# Minibinder substitutions against an Oceanospirillaceae ester cyclase

Target, an ester cyclase from Oceanospirillaceae (possibly one domain of it): MTEDNKKLVEQFIYHAWGKGRYHLVRQMIARDFLYHACQSMATNGIDVLIDEIDTLRKALGDFDLVIEDILGEGDRVISVMTLCGTFNKSVFGISPNQKAIGITCAITWQLQRGRVRHMNVMIDMANIQRQLAAA

Starting binder, a 65-residue minibinder: MEEKKEELKEKVRELVRKSKKENLGYTPISVIMILEDEILEHFDDIDSLVDELYEAYFEEKEKLN

In silico complex, binder last:
């Protein structure tokens, strides 16, 4: 169960951020799926999440990701990943600088019978600002 | 339509059994990916079908424990 849930999160990250296979991502969520980003007070559905992922994938040239850690217990998982690339298009309200950037995000997940029911995404905005200042 | 749905559910069960026997580590989305072309060929509204395939997956997995 917990190992299966961690593998499902890995596959979700791979399909969503890694490959942009949004038709598969839509088949990996529960009917009552909710997505919450820490920088927003609103909860959102799958269409908002996919739009945000697609925007980010297009903003970073030579886009890649590294999963730093995945930890799980019961129906909950926590993942930390870094999204990498050349910062070429605006995202998060930040103007691009055409330089290498790494965006670290932490995600908490709740899974139900092999599908994601809830996601909470936290992005290290302070780290982004430090990278831009040092470039 | 109902006959094809039951056929797909049985294919899900076969893949679950194969995954356990051969230690393949299939997940529900792995099984959906394997069957995706056949699903799309025969069904327009796949949301409720995918729900039933997920249930067939977990029912078979639980039966094998």
């Amino acid at each position: 169960m917990t190992e299966d849930n961690k593998k499902l999160v890995e596959q979700f990250i791979y399909h969503a951020w890694g490959k942009g296979r949004y038709h598969l991502v839509r088949q990996m969520i529960a009917r009552d799926f909710l997505y919450h980003a820490c920088q927003s007070m609103a909860t959102n559905g799958i269409d908002v999440l996919i739009d945000e992922i697609d925007t980010l994938r297009k903003a970073l040239g030579d886009f890649d990701l590294v999963i730093e850690d995945i930890l799980g217990e019961g129906d909950r998982v926590i993942s930390v990943m870094t999204l990498c690339g050349t910062f070429n298009k605006s995202v998060f309200g930040i103007s691009p600088n055409q330089k290498a950037i790494g965006i670290t995000c932490a995600i908490t997940w709740q899974l139900q019978r092999g599908r994601v029911r809830h996601m909470n995404v936290m992005i290290d905005m302070a780290n982004i600002q430090r990278q831009l200042a040092a470039a | 339509m109902e006959e094809k749905k039951e056929e797909l559910k049985e294919k899900v069960r076969e893949l679950v059994r194969k995954s356990k026997k051969e230690n393949l580590g299939y997940t529900p989305i792995s099984v959906i990916m394997i069957l995706e072309d056949e699903i799309l060929e025969h069904f327009d509204d796949i949301d409720s079908l995918v729900d039933e395939l997920y249930e067939a997956y977990f029912e078979e997995k639980e039966k094998l424990n």

The site comprised a helical surface of the target, including Lys7, Leu8, Gln11, Leu24, Gln27 and Met28, and the neighbouring stretch Arg113, Gly114 and Arg115. The binder met it with its second helix, the loop leading into that helix, and its third helix. All structures were computed, and each gain or loss in binding was a prediction rather than a measurement.

## 1. Tyr54Gln

Tyr54Gln, in the binder's third helix, was less likely to bind than the starting design, by the model. The tyrosine had rested against target Gly114 and Arg115 and hydrogen-bonded to the backbone of target Gln27. With glutamine, the binder could not be placed reliably. Glutamine can form hydrogen bonds too, so the missing ring was the likelier problem.

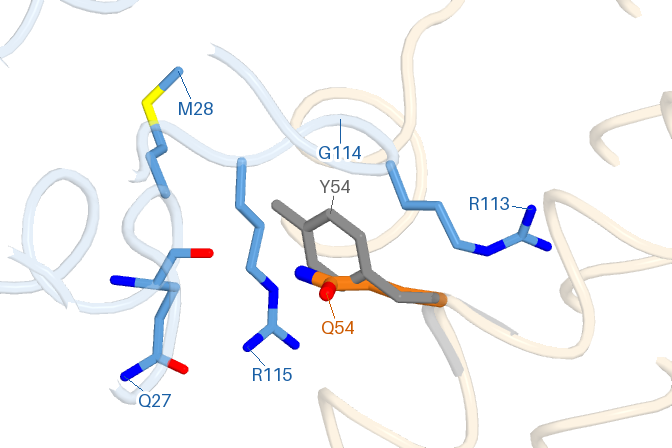
Tyr54Gln overlaid on the earlier pose near target Gln27, Gly114 and Arg115, with the old side chain gray, the new one orange and target residues blue. Only one of the repeated predictions is pictured each time, with dashes for its possible hydrogen bonds; the text goes by what most predictions agree on, which may be fewer bonds.

## 2. Ile29Tyr

Ile29Tyr, in the second helix, was expected to be a much weaker binder than the starting design. Isoleucine had packed against target Gln11 and Met28, whereas the variant had no dependable binding pose. A long ring with a polar tip may have been a poor fit for a space that suited a compact hydrophobic group.

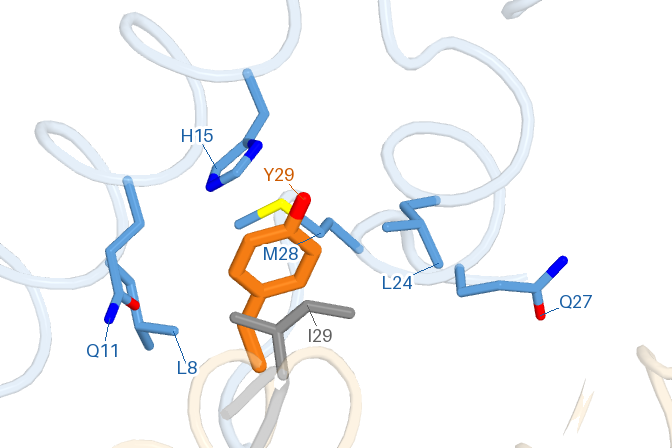
Ile29Tyr among target Leu8, Gln11, Leu24 and Met28.

## 3. Phe58Gln

With Phe58Gln in the third helix, the design was far less likely to bind, by the model. The phenylalanine had lain against target Arg113 and Gly114, and without it the docking became uncertain. Glycine leaves the backbone exposed for a flat ring to cover, which a flexible amide probably could not do as well.

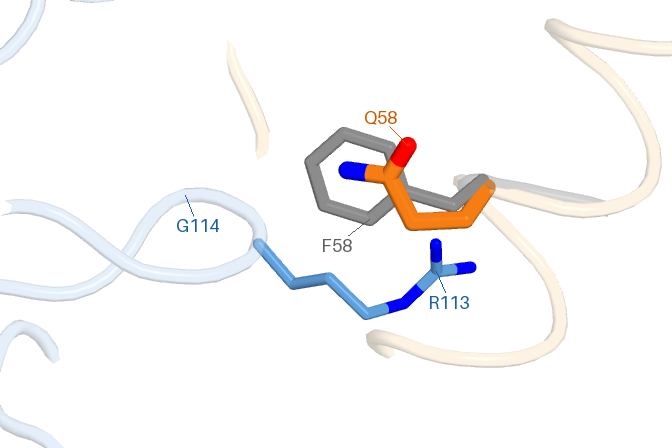
Phe58Gln overlaid on the earlier pose beside target Arg113 and Gly114.

## 4. Ile46Phe/Phe58Gln

Ile46Phe/Phe58Gln, both in the third helix, was expected to be a much weaker binder than the starting design. Binder Ile46 had only grazed target Gln27, while binder Phe58 had covered target Arg113 and Gly114. No reliable pose emerged. Phe58Gln alone had already caused a large setback, so the pair showed only that Ile46Phe did not rescue it.

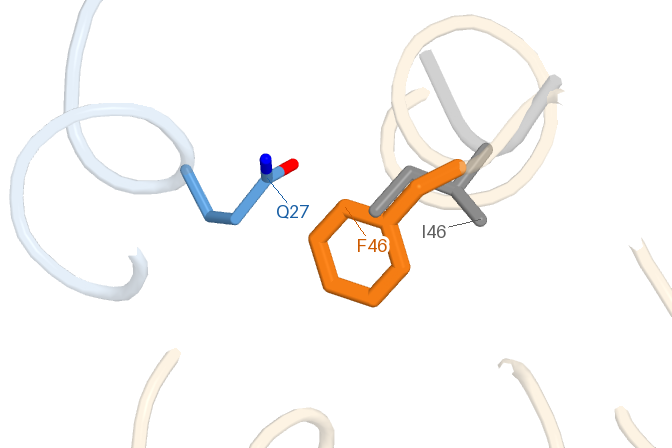
Ile46Phe overlaid on the earlier pose next to target Gln27.

## 5. Thr27Asn

Thr27Asn, in the loop before the second helix, left the design much less likely to bind, by the model. Threonine had both packed against target Lys7, Leu8 and Gln11 and hydrogen-bonded to that glutamine. The variant could not be docked with confidence. Asparagine is also polar, but it lacks the branched shape and methyl group that probably let threonine do both jobs.

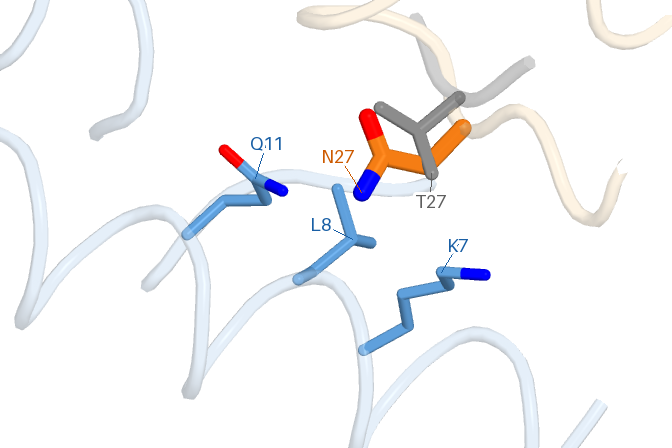
Thr27Asn beside target Lys7, Leu8 and Gln11.

## 6. Met33Glu

Met33Glu, in the second helix, was expected to be a stronger binder than the starting design. Methionine had packed against target His15 and Leu24. Glutamate kept the leucine contact and formed a salt bridge with target Arg21, suggesting that a hydrocarbon stem with a charged tip suited this partly nonpolar, partly basic patch.

Elsewhere, binder Glu36 also paired with target Arg21 and binder Ile29 reached target Gln27, while binder Val50 lost its backbone hydrogen bond to target Arg115. This variant became the running best.

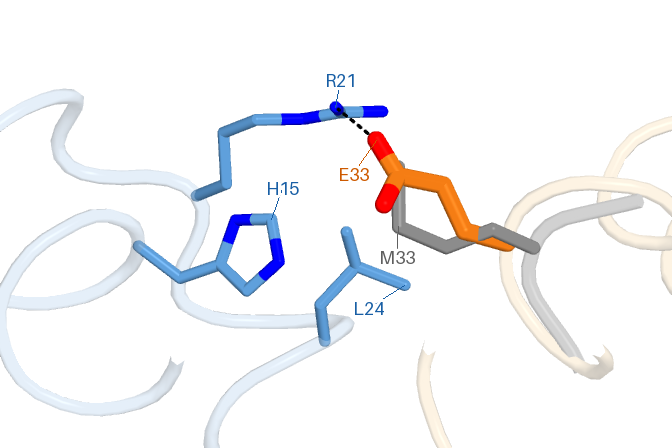
Met33Glu with target His15, Arg21 and Leu24.

## 7. Tyr26His/Lys61Arg

Tyr26His/Lys61Arg was less likely to bind than the running best, by the model. Binder position 26, in the loop, had no persistent target contact with either side chain. At position 61, in the third helix, arginine preserved the lysine's salt bridge to target Asp4. The contacts did not explain the decline, and neither substitution was tested alone.

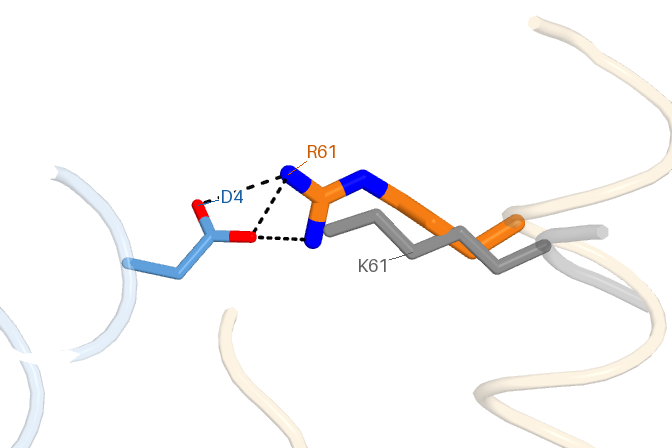
Lys61Arg beside target Asp4.

## 8. Glu62Arg

The third-helix substitution Glu62Arg was expected to make a much weaker binder. Glutamate had formed a salt bridge with target Arg113, whereas arginine found no lasting partner. Reversing the charge removed an attraction and may have added repulsion near this basic stretch.

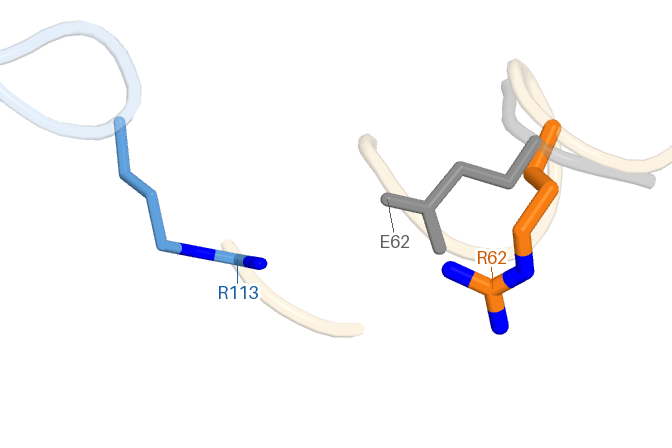
Glu62Arg near target Arg113.

## 9. Ile46Leu/Ser48Lys

By the model, Ile46Leu/Ser48Lys in the third helix was less likely to bind. In the running best, binder Ile46 packed against target Gln27, which leucine only brushed. Binder Ser48 had been in marginal contact with target Arg31, and lysine made no stable contact. Looser packing or added positive charge near an arginine could have been responsible, but the two were not separated.

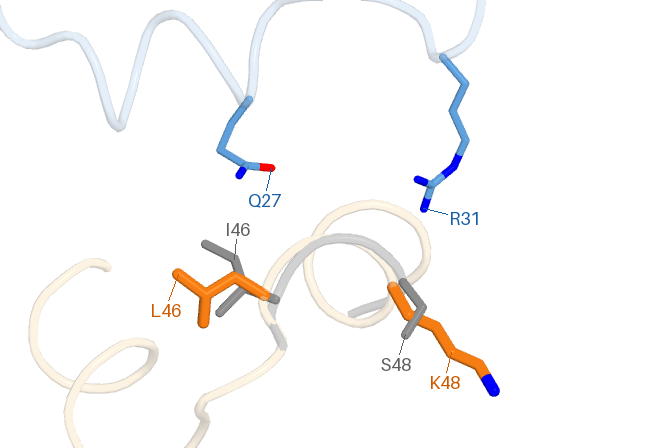
Ile46Leu/Ser48Lys with target Gln27 and Arg31.

## 10. Pro28Arg/Val50Ala

Pro28Arg/Val50Ala was expected to be a weaker binder than the running best. In the second helix, proline had lightly touched target Leu8 and Gly114. Arginine hydrogen-bonded to the backbones of target Gln27 and Gly114, but brought its positive charge close to target Arg115. In the third helix, alanine gave up most of the valine's packing against target Gln27.

Binder Tyr54 gained a hydrogen bond to target Gln27, but binder Asp51 lost its salt bridges to target Arg31 and Arg115, and binder Ile29 lost contact with target Gln11. These losses apparently outweighed the new hydrogen bonds, though either substitution could have contributed.

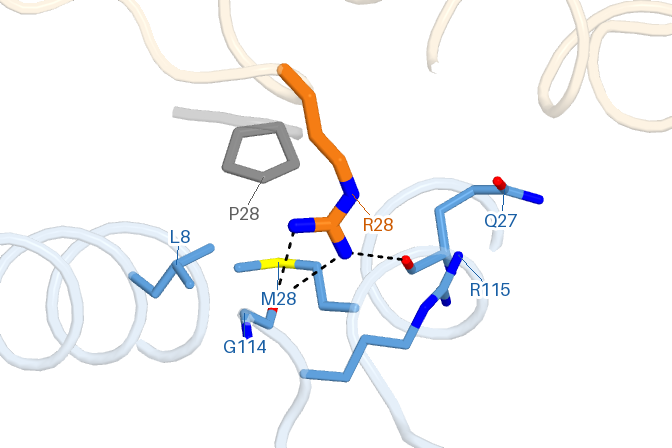
Pro28Arg with target Leu8, Gln27, Gly114 and Arg115.

## 11. Ser48Glu

Ser48Glu, in the third helix, was more likely to bind, by the model. Serine had skimmed target Arg31 and glutamate had no consistent target contact, so direct contacts did not explain the gain. Longer-range attraction to the target's arginines was one possibility, consistent with the decline of the variant that had lysine here. The substitution joined Met33Glu in the running best.

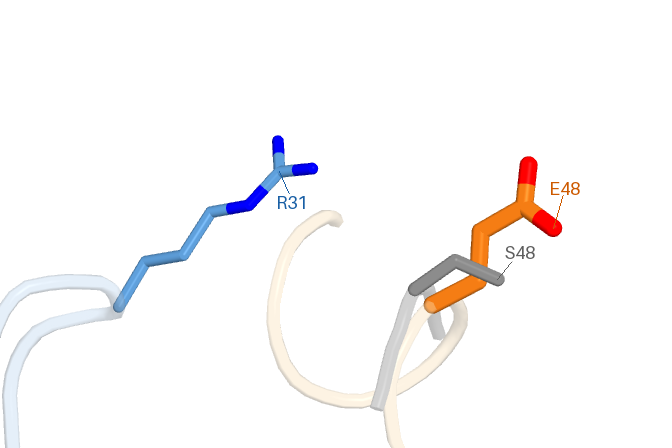
Ser48Glu near target Arg31.

## 12. Phe58Glu

Phe58Glu was expected to be a far weaker binder than the running best. The ring's packing against target Arg113 and Gly114 gave way to an unreliable pose, as it had with glutamine. Even beside an arginine, negative charge seemed unable to replace a broad nonpolar face.

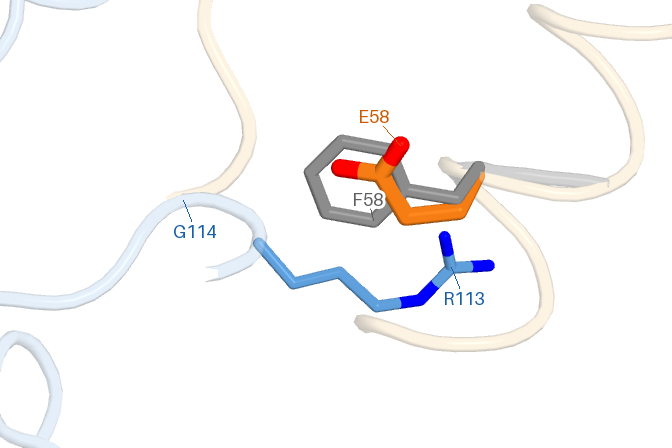
Phe58Glu overlaid on the earlier pose beside target Arg113 and Gly114.

## 13. Tyr54Met

Tyr54Met made the design much less likely to bind, by the model. Methionine still packed against target Gly114 and Arg115, and binder Glu33 gained packing against target Arg21, but the tyrosine's hydrogen bond to the backbone of target Gln27 disappeared. Taken with Tyr54Gln, this suggested that the position needed a rigid ring and a hydrogen-bond donor together.

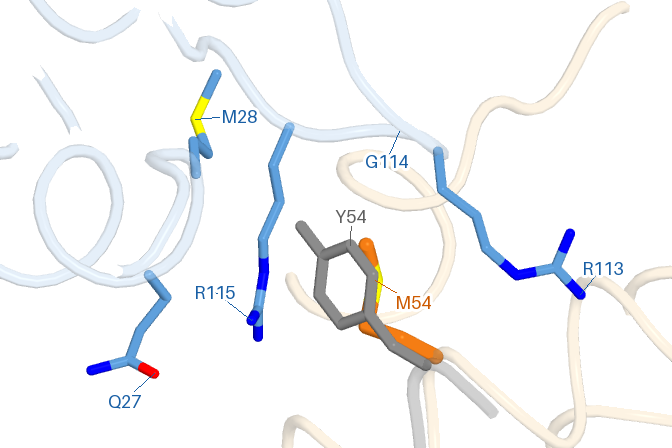
Tyr54Met with target Gln27, Gly114 and Arg115.

## 14. Glu36Asn

Glu36Asn, in the second helix, was expected to be a much weaker binder. Glutamate had formed a salt bridge with target Arg21 and a hydrogen bond with target His23. The shorter, neutral asparagine kept only a faint touch on the histidine, suggesting that reach, charge or both mattered.

Contacts also shifted along the third helix. Binder Asp47 traded its hydrogen bond to target Gln27 for packing and a backbone hydrogen bond with target Arg31, and binder Val50 regained its backbone bond to target Arg115. These evidently did not compensate.

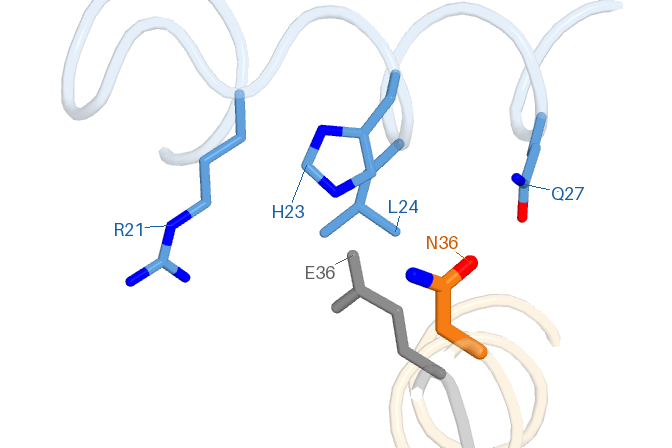
Glu36Asn near target Arg21 and His23.

## 15. Tyr54Trp/Ala56Val

Tyr54Trp/Ala56Val, both in the third helix, was more likely to bind than the running best, by the model. Tryptophan kept the packing against target Gly114 and Arg115 and extended it to target Gln27 and Met28. Its hydrogen bond went to the backbone of target Arg113 instead of Gln27. Binder Ile29 also gained contact with target Leu24.

Neither alanine nor valine at binder position 56 had a steady target contact. The larger ring, which still carried a donor, was a plausible source of the gain, but no variant isolated it. Both substitutions entered the running best.

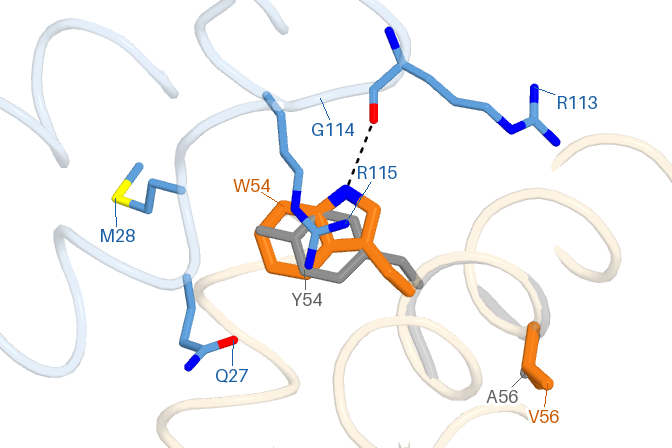
Tyr54Trp/Ala56Val with target Gln27, Met28, Arg113, Gly114 and Arg115.

## 16. Ile29Lys/Glu36Asp

Ile29Lys/Glu36Asp, both in the second helix, was expected to be a far weaker binder. In the running best, binder Ile29 packed against target Gln11, Leu24 and Met28, and binder Glu36 hydrogen-bonded to target His23. The variant had no trustworthy pose. Lysine would have put a charge into a largely nonpolar contact, and aspartate may have been too short to reach the histidine. Either or both could have caused the loss.

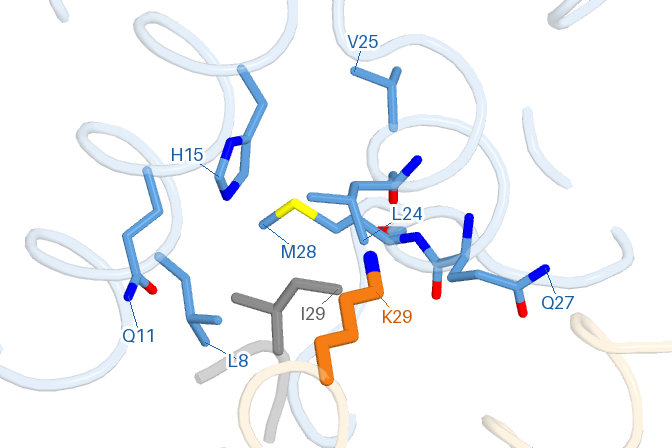
Ile29Lys overlaid on the earlier pose among target Gln11, Leu24 and Met28.

## Final design

The best design overall was variant 15, carrying Met33Glu/Ser48Glu/Tyr54Trp/Ala56Val. It was expected to be a much stronger binder than the starting design, and its interface was predicted with confidence.

Final binder: MEEKKEELKEKVRELVRKSKKENLGYTPISVIEILEDEILEHFDDIDELVDELWEVYFEEKEKLN

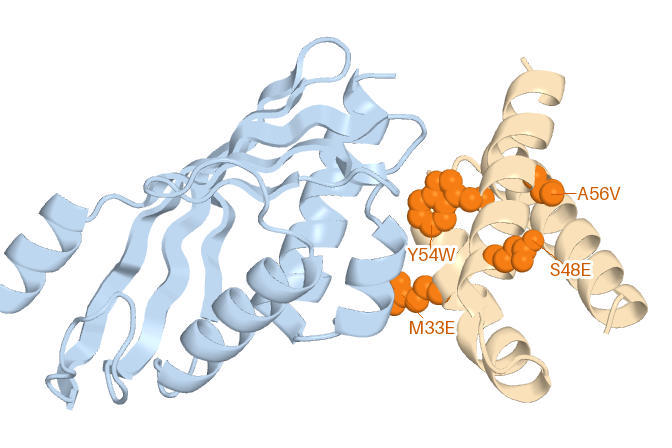
The whole final complex, with the target pale blue, the binder pale orange and side chains that differ from the start shown as orange spheres.

## What this target wants from a binder

The predictions favored a well-packed centre. At binder position 54, this meant an aromatic ring able to donate a hydrogen bond to the target backbone, and at 58, phenylalanine over target Arg113 and Gly114. They also favored binder Thr27 against target Lys7, Leu8 and Gln11, and the compact, hydrophobic binder Ile29 against target Leu24 and Met28.

Around that centre, the predictions favored acidic side chains: binder Glu33 for target Arg21, binder Glu36 for target His23, and binder Glu62 for target Arg113. Glutamate was also preferred at binder position 48, without a clear partner. Salt bridges from binder Asp51, Glu55 and Lys61 to target Arg115, Arg113 and Asp4, respectively, were present in the final model but were never tested individually.

The changes to avoid, by the model, were replacing either ring with a flexible side chain, putting asparagine at binder position 27, placing bulky or charged groups at 29, shortening Glu36, and adding positive charge near the target's arginines.